# A minibinder for a bacterial MarR family transcriptional regulator

Target sequence: MRPEDLRFQVLRHLEQKPDMTQRELAATLGISLGRVNYCVQALIERGFVKAANFRNSRNKRAYLYKLTPNGLTEKAALALRFLRRKEQERQALLQEIEALRAELGEASSHEQGEQ

Starting binder sequence: SPKKILFAQFLDLADQMLSQLSENIKNLKKFIDYVEKNGKGGKAKRIAKKLKIILSKLETIYKQTYEWDEDAKAVDVDKLARELEAMKKGLNNN

This is the structural model for those sequences.
């Protein structure tokens, strides 16, 4: 997973579930807890996320996360970059299809004329 | 506001991509079927196999775009605007 895509996914999940634990986030994203912790700390340091401590039902430290206005803007910007990259991938795949279509036409050995 | 404009641009782009991807996938499935039914020899078979790999990649892009678009459409824009306004008031009031 690209670092930019990781930042987007973290912001998206924390917006939807502010009490999501970093372990749950790591499991959901299929990455190490250490990578999640580093990403979340960087987002807090850059002013995109605020975290408040509380004790959960097990009397353990937990965080309640909230995206700041800058965090919401960053999420949207990251989402747009993600979609633009996927559009570029779509266009490249369409070019591959057309190349294969042309290759198939050449293989037919069809000549100008009766057919 | 710039934030609303950026979000609206994202929704429009996602919807356009889903529509285009759906058409691309539909047409590619028809092309693969044509090649398998009418193609003769190993070259046609290899081309069909390559086209199926491309189909899988397009379907993956569709799923990724769909998941994001569904999450974006579930966002309560009015609630988001109220939360941003409340944060502004909290800063002013200390």

All structures and outcomes here are computed rather than measured, with each effect drawn from a comparison of predicted complexes.

## L13V and D71E

After the swaps L13V and D71E, the binder is predicted to bind much as before. On its first helix, Leu13 rests against the target's Leu83, which the shorter Val13 only grazes, and binder Met17 also loses contact with that leucine. On the second helix, Glu71 keeps the salt bridge that Asp71 makes to target Arg12 and adds packing against it. The swaps may offset each other, or both may matter little. The starting design remains the baseline, the best design so far.

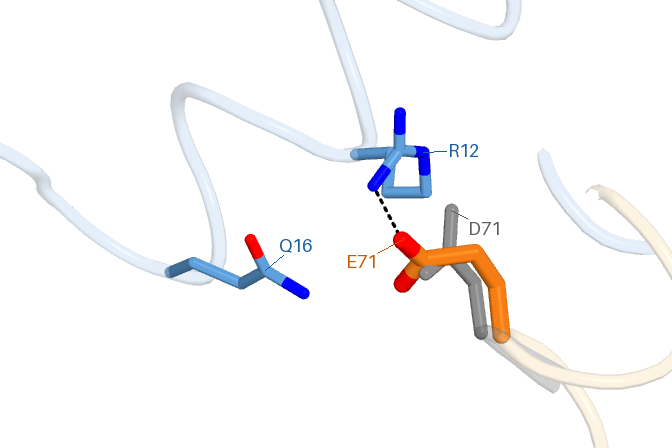
D71E is shown with target Arg12 and Gln16, the old side chain in gray, the new one in orange and the target's residues in blue. Each close-up shows one of several predicted models, with close polar atoms joined by dashes; the text follows the consensus of the predictions, so the two can differ.

## Q16Y

With Q16Y, modelled binding moves neither up nor down to any real degree. Gln16, on the binder's first helix, has no lasting partner on the target, and tyrosine merely brushes target Glu87 and Arg90. Elsewhere, binder Leu13 meets target Arg84 and binder Gln64 meets target Phe82, but binder Gln20 loses its hydrogen bond to Arg90. The swap is not kept.

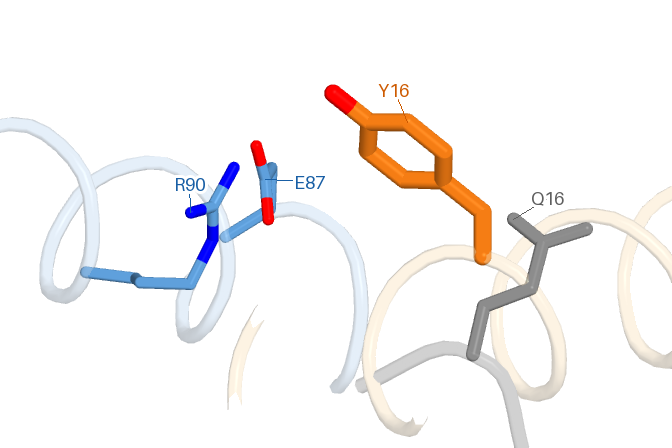
Q16Y is shown with target Glu87 and Arg90.

## Q20E

Carrying Q20E, the binder is expected to engage the target about as readily as the baseline. The first-helix glutamine lies against target Arg90 and hydrogen bonds to it. Glutamate keeps the packing and forms a salt bridge, but also brings its negative charge close to target Glu87. Attraction and repulsion plausibly cancel, and Gln20 stays.

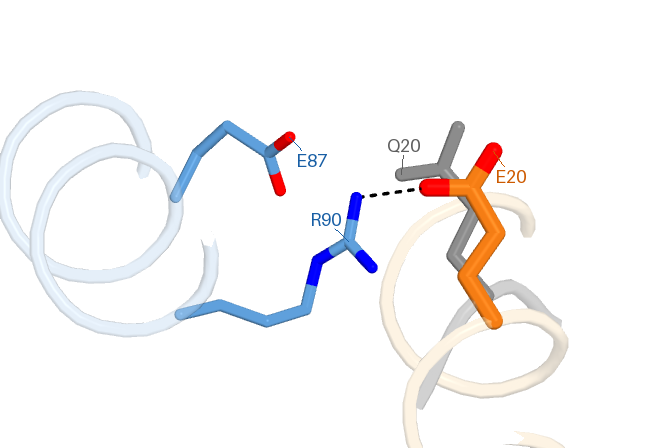
Q20E is shown with target Glu87 and Arg90.

## M17L and A44S

The variant with M17L and A44S, modelled with the target, seems no different as a binder. Met17 on the first helix spans target Leu83, Lys86 and Glu87, whereas leucine retains only Lys86. Position 44 on the second helix skims target Leu104 as either alanine or serine. Binder Arg46 gains a salt bridge to target Glu103, while binder Leu13 and Met87 part from target Leu83 and Pro69, respectively. The new bridge may compensate for the lost packing. Neither swap is kept.

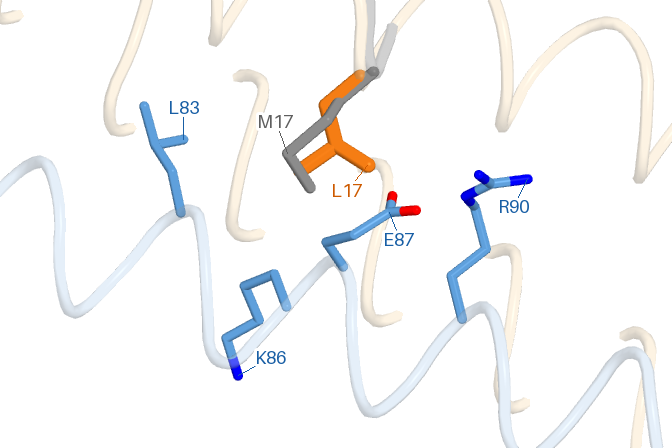
M17L is shown with target Leu83, Lys86, Glu87 and Arg90.

## F10I

Under F10I, computed binding is essentially unaffected. Phe10 on the binder's first helix covers a nonpolar target patch of Ala79, Leu80 and Leu83. Isoleucine keeps Ala79 and exchanges the leucines for Ala76, which suggests that the patch has no particular need for an aromatic ring. The baseline stands.

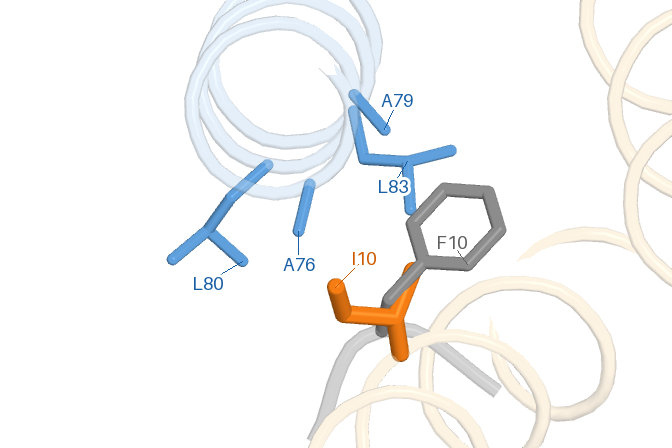
F10I is shown with target Ala76, Ala79, Leu80 and Leu83.

## N24E

Predicted affinity for the N24E variant stays about the same. Asn24 on the binder's first helix hydrogen bonds to target Arg90 and touches Leu94. Glutamate lies against both and forms a salt bridge with the arginine. Binder Arg46 also pairs with target Glu103, and binder Gln64 reaches target Phe82. These added contacts leave the lack of improvement unexplained, and the swap is set aside.

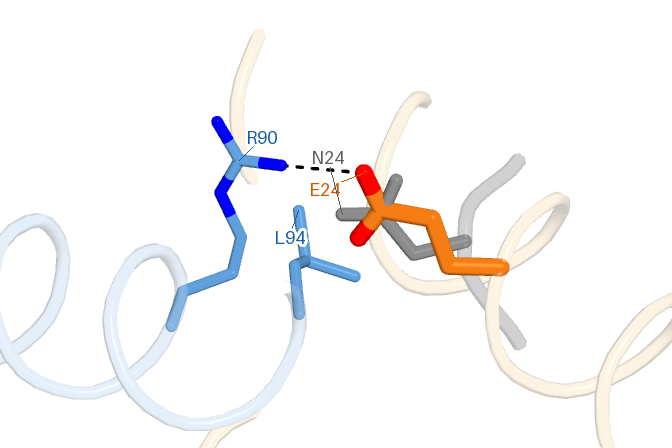
N24E is shown with target Arg90 and Leu94.

## L13D and L28V

After L13D and L28V, both on the first helix, the binder is predicted to hold about as tightly as before. Asp13 keeps only a trace of leucine's contact with target Leu83, while Val28 still meets target Ile97 as Leu28 does. The salt bridge from binder Arg46 to target Glu103 appears again. Tolerance of both valine and aspartate suggests that position 13 contributes little in this background. The baseline is unchanged.

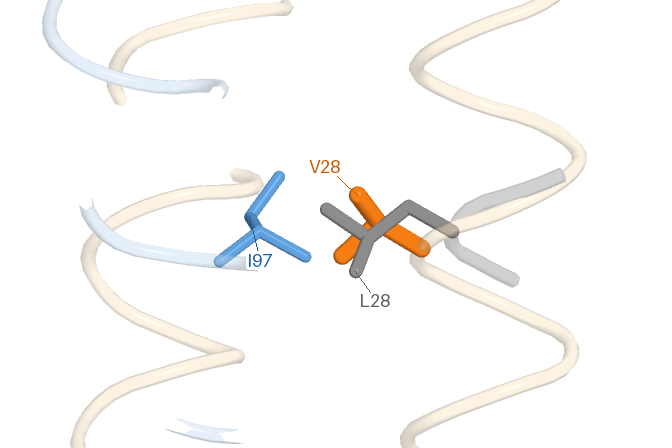
L28V is shown with target Ile97.

## N24E and Q64W

With N24E and Q64W together, modelled binding remains roughly level with the baseline. Binder Glu24 again replaces a hydrogen bond to target Arg90 with a salt bridge. On the second helix, Trp64 gives up glutamine's hydrogen bond to target Lys86 and instead lies against that lysine and target Phe82. Binder Gln9, Leu13 and Arg46 pick up target Leu80, Arg84 and Glu103, respectively, while binder Met87 leaves target Pro69. The extra packing may simply balance the losses, and neither swap is retained.

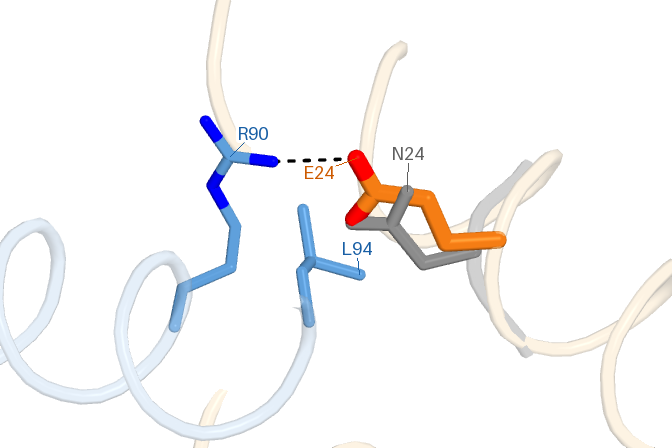
N24E is shown with target Arg90 and Leu94.

## W68I and D71E

Carrying W68I and D71E, the binder is expected to bind the target more readily. Both swaps lie on the second helix. Trp68 contacts target Phe8 and Ala79, whereas Ile68 sits against target Phe8, Arg12 and Phe82. Glu71 preserves aspartate's salt bridge to Arg12, and its longer side chain also rests on that arginine and target Gln16.

Binder Gln9, Leu13 and Thr65 gain target Leu80, Arg84 and Leu83, respectively, although binder Gln64 loses its hydrogen bond to target Lys86 and binder Met87 leaves target Pro69. Removing the bulky indole may let the helices settle more favorably. D71E brings no gain alongside L13V, but W68I is not tested alone, so the credit belongs to the pair. This variant becomes the baseline.

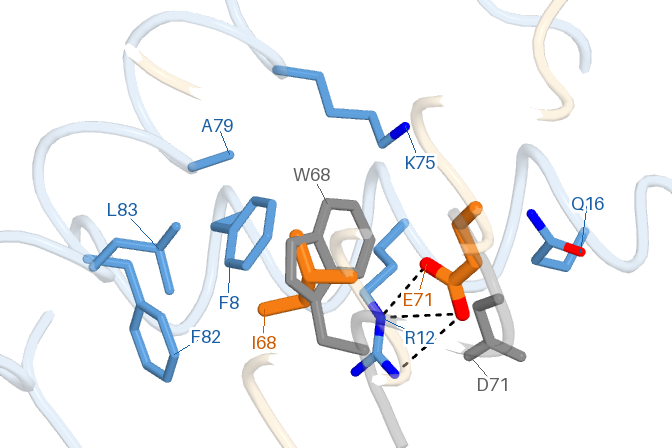
W68I and D71E are shown with target Phe8, Arg12, Gln16, Lys75, Ala79, Phe82 and Leu83.

## F10I with Ile68 and Glu71 in place

The F10I variant of the new baseline, modelled in complex, appears to be a stronger binder. Where Phe10 covers target Ala79, Leu80 and Leu83, Ile10 touches Ala76 and Leu80. Binder Leu6 and Phe7 now reach target Leu80 and Ala76, respectively. Binder Ile68 trades target Arg12 for Leu83, and binder Glu71 loses its packing against target Arg12 and Gln16.

The same swap is neutral in the starting design, so its value depends on its surroundings. Binder positions 10 and 68 face overlapping parts of the target, and trimming one may pay off only once the other is smaller. Ile10 joins the baseline.

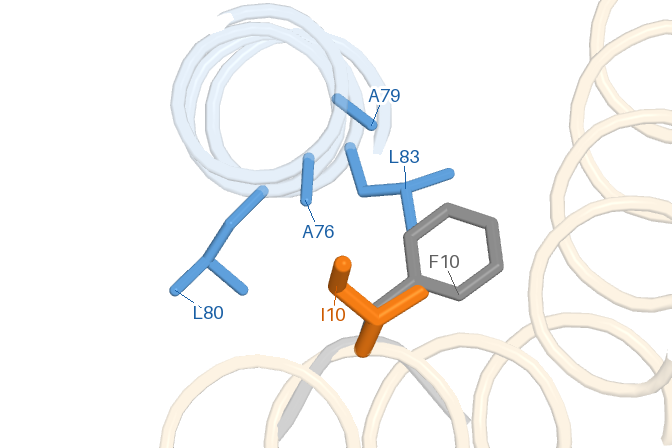
F10I is shown with target Ala76, Ala79, Leu80 and Leu83.

## F31W and N93S

Under F31W and N93S, computed binding hardly changes. Phe31 on the binder's first helix touches target Ile97, Arg101 and Leu104, and the larger tryptophan keeps only Arg101. Position 93, on the binder's third helix, makes no persistent target contact as asparagine or serine. The contacts do not reveal why the reduced packing is tolerated. Both swaps are dropped.

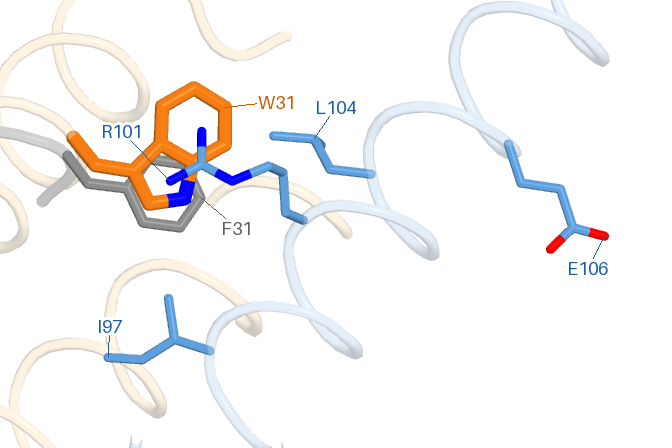
F31W is shown with target Ile97, Arg101, Leu104 and Glu106.

## Q20E and N24D

Predicted affinity for the variant with Q20E and N24D stays near the baseline's. Both binder positions exchange hydrogen bonds to target Arg90 for salt bridges, and they keep their packing against target Arg90 and Leu94, respectively. Glu20 again lies near the like charge of target Glu87. That repulsion, together with the cost of stripping water from charged groups, may absorb any benefit. The amides remain.

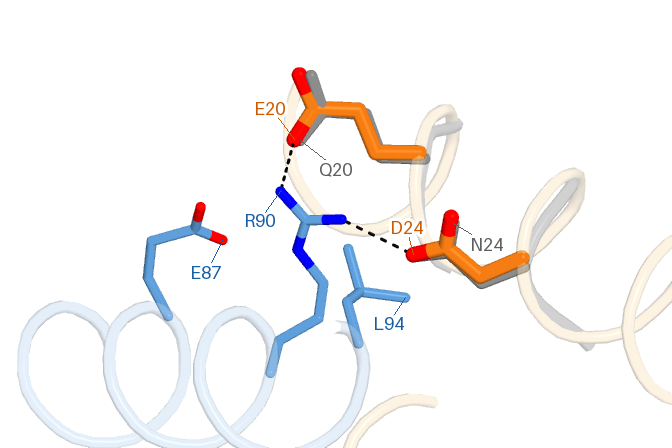
Q20E and N24D are shown with target Glu87, Arg90 and Leu94.

## K3V and I10V

After K3V and I10V, the binder is predicted to bind more tightly. Near the start of the first helix, Val3 rests against target Thr73, as lysine does. Val10 keeps isoleucine's contact with target Leu80 but lets go of Ala76. No new contact accounts for the gain. Compact nonpolar side chains may fit this end of the interface better, though the contributions of the two swaps cannot be separated. Both enter the baseline.

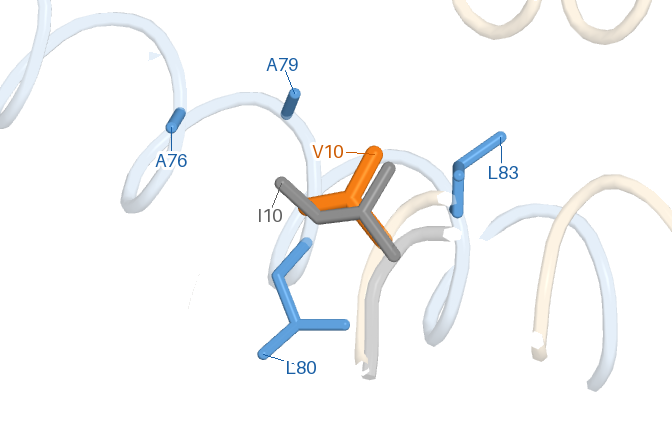
I10V is shown with target Ala76, Ala79, Leu80 and Leu83.

## K57M and E83V

With K57M and E83V, modelled binding shows no clear movement either way. On the second helix, Met57 takes over lysine's contact with target Leu93, and on the third, Val83 takes over glutamate's contact with target Pro69. Binder Ile61 loses touch with target Glu89. The hydrocarbon portions of the charged side chains may already supply the packing these sites need. The baseline keeps Lys57 and Glu83.

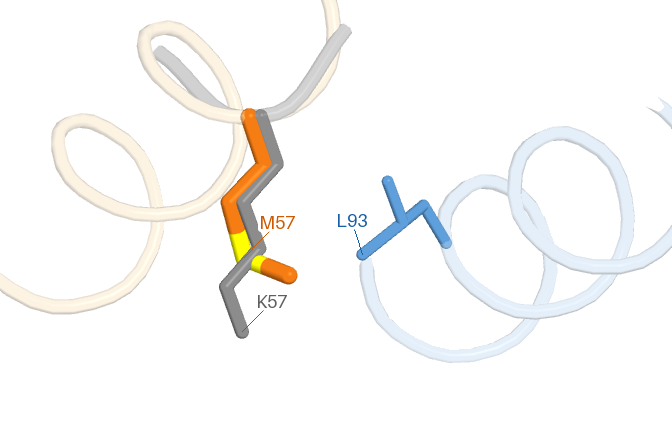
K57M is shown with target Leu93.

## Q64D

Carrying Q64D, the binder is expected to bind much as it did. In the current baseline, Gln64 on the second helix leans on target Phe82, and the shorter, charged aspartate does likewise. Taken with the earlier tryptophan variant, this suggests a permissive position. Gln64 stays.

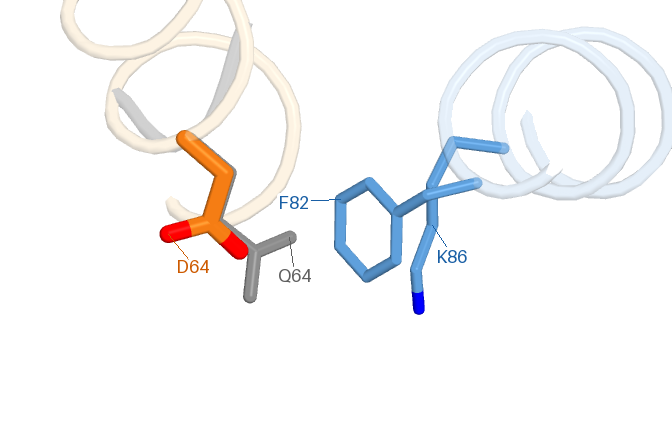
Q64D is shown with target Phe82 and Lys86.

## I47M and K50R

The variant with I47M and K50R, as modelled, seems about equal to the baseline. On the second helix, Met47 retains isoleucine's contacts with target Leu100 and Leu104 but not Glu103. Arg50 lies against Leu100 as lysine does and adds a salt bridge to Glu103. Meanwhile, binder Lys43 parts from target Glu103 and Ala107, and binder Leu51 from target Ile97. The lost packing may cancel the new bridge, and neither swap is kept.

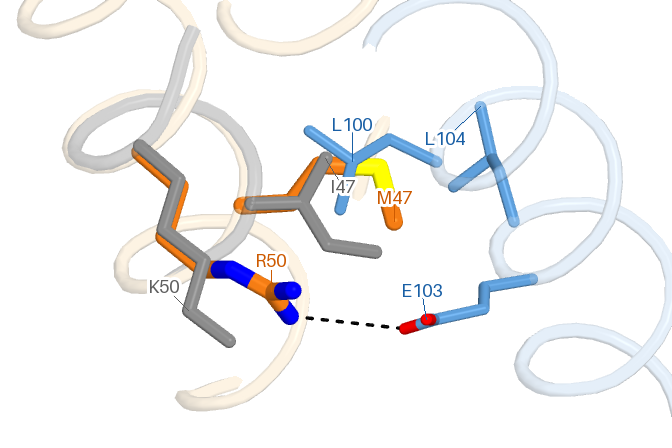
I47M and K50R are shown with target Leu100, Glu103 and Leu104.

## K3V, F10V, W68I and D71E together

The best design in the series carries K3V, F10V, W68I and D71E. It is predicted to bind far better than the starting design, and its interface is modelled with confidence.

Final binder sequence: SPVKILFAQVLDLADQMLSQLSENIKNLKKFIDYVEKNGKGGKAKRIAKKLKIILSKLETIYKQTYEIDEEAKAVDVDKLARELEAMKKGLNNN

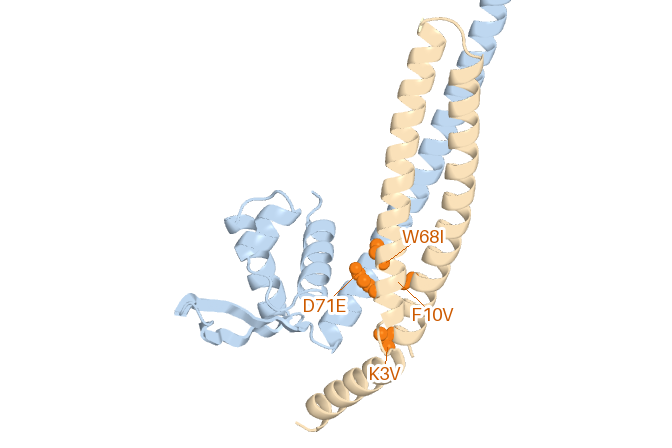
The whole final complex is shown with the target in pale blue, the binder in pale orange and the side chains that differ from the start as orange spheres.

## What the target wants from a binder

The predictions favor a long, largely nonpolar face laid along the target's helical surface. Around target Phe8, Thr73, Leu80, Phe82 and Leu83, they favor compact branched side chains: valine at binder positions 3 and 10 and isoleucine at 68. These are accompanied by Glu71, which in the final design forms salt bridges with target Arg12 and Lys75 despite lying near target Glu15. The choices are best treated as a set, since most arrive in pairs and the effect at position 10 depends on its background.

Farther along, binder Met17 covers target Leu83, while binder Leu28, Phe31, Ile47, Leu51, Ile54 and Leu58 line the target's stripe of Leu93, Ile97, Leu100 and Leu104. Hydrophobic side chains appear to suit these positions, and the alternatives tried at 17, 28, 31 and 47 are tolerated without benefit. Beside target Arg90, neutral amides at binder positions 20 and 24 suffice.

The predictions argue against keeping bulky aromatic rings at binder positions 10 and 68. They also give no reason to add salt bridges to target Arg90 or Glu103, or larger rings at binder positions 16, 31 and 64, since the variants that do so leave predicted binding about where it was.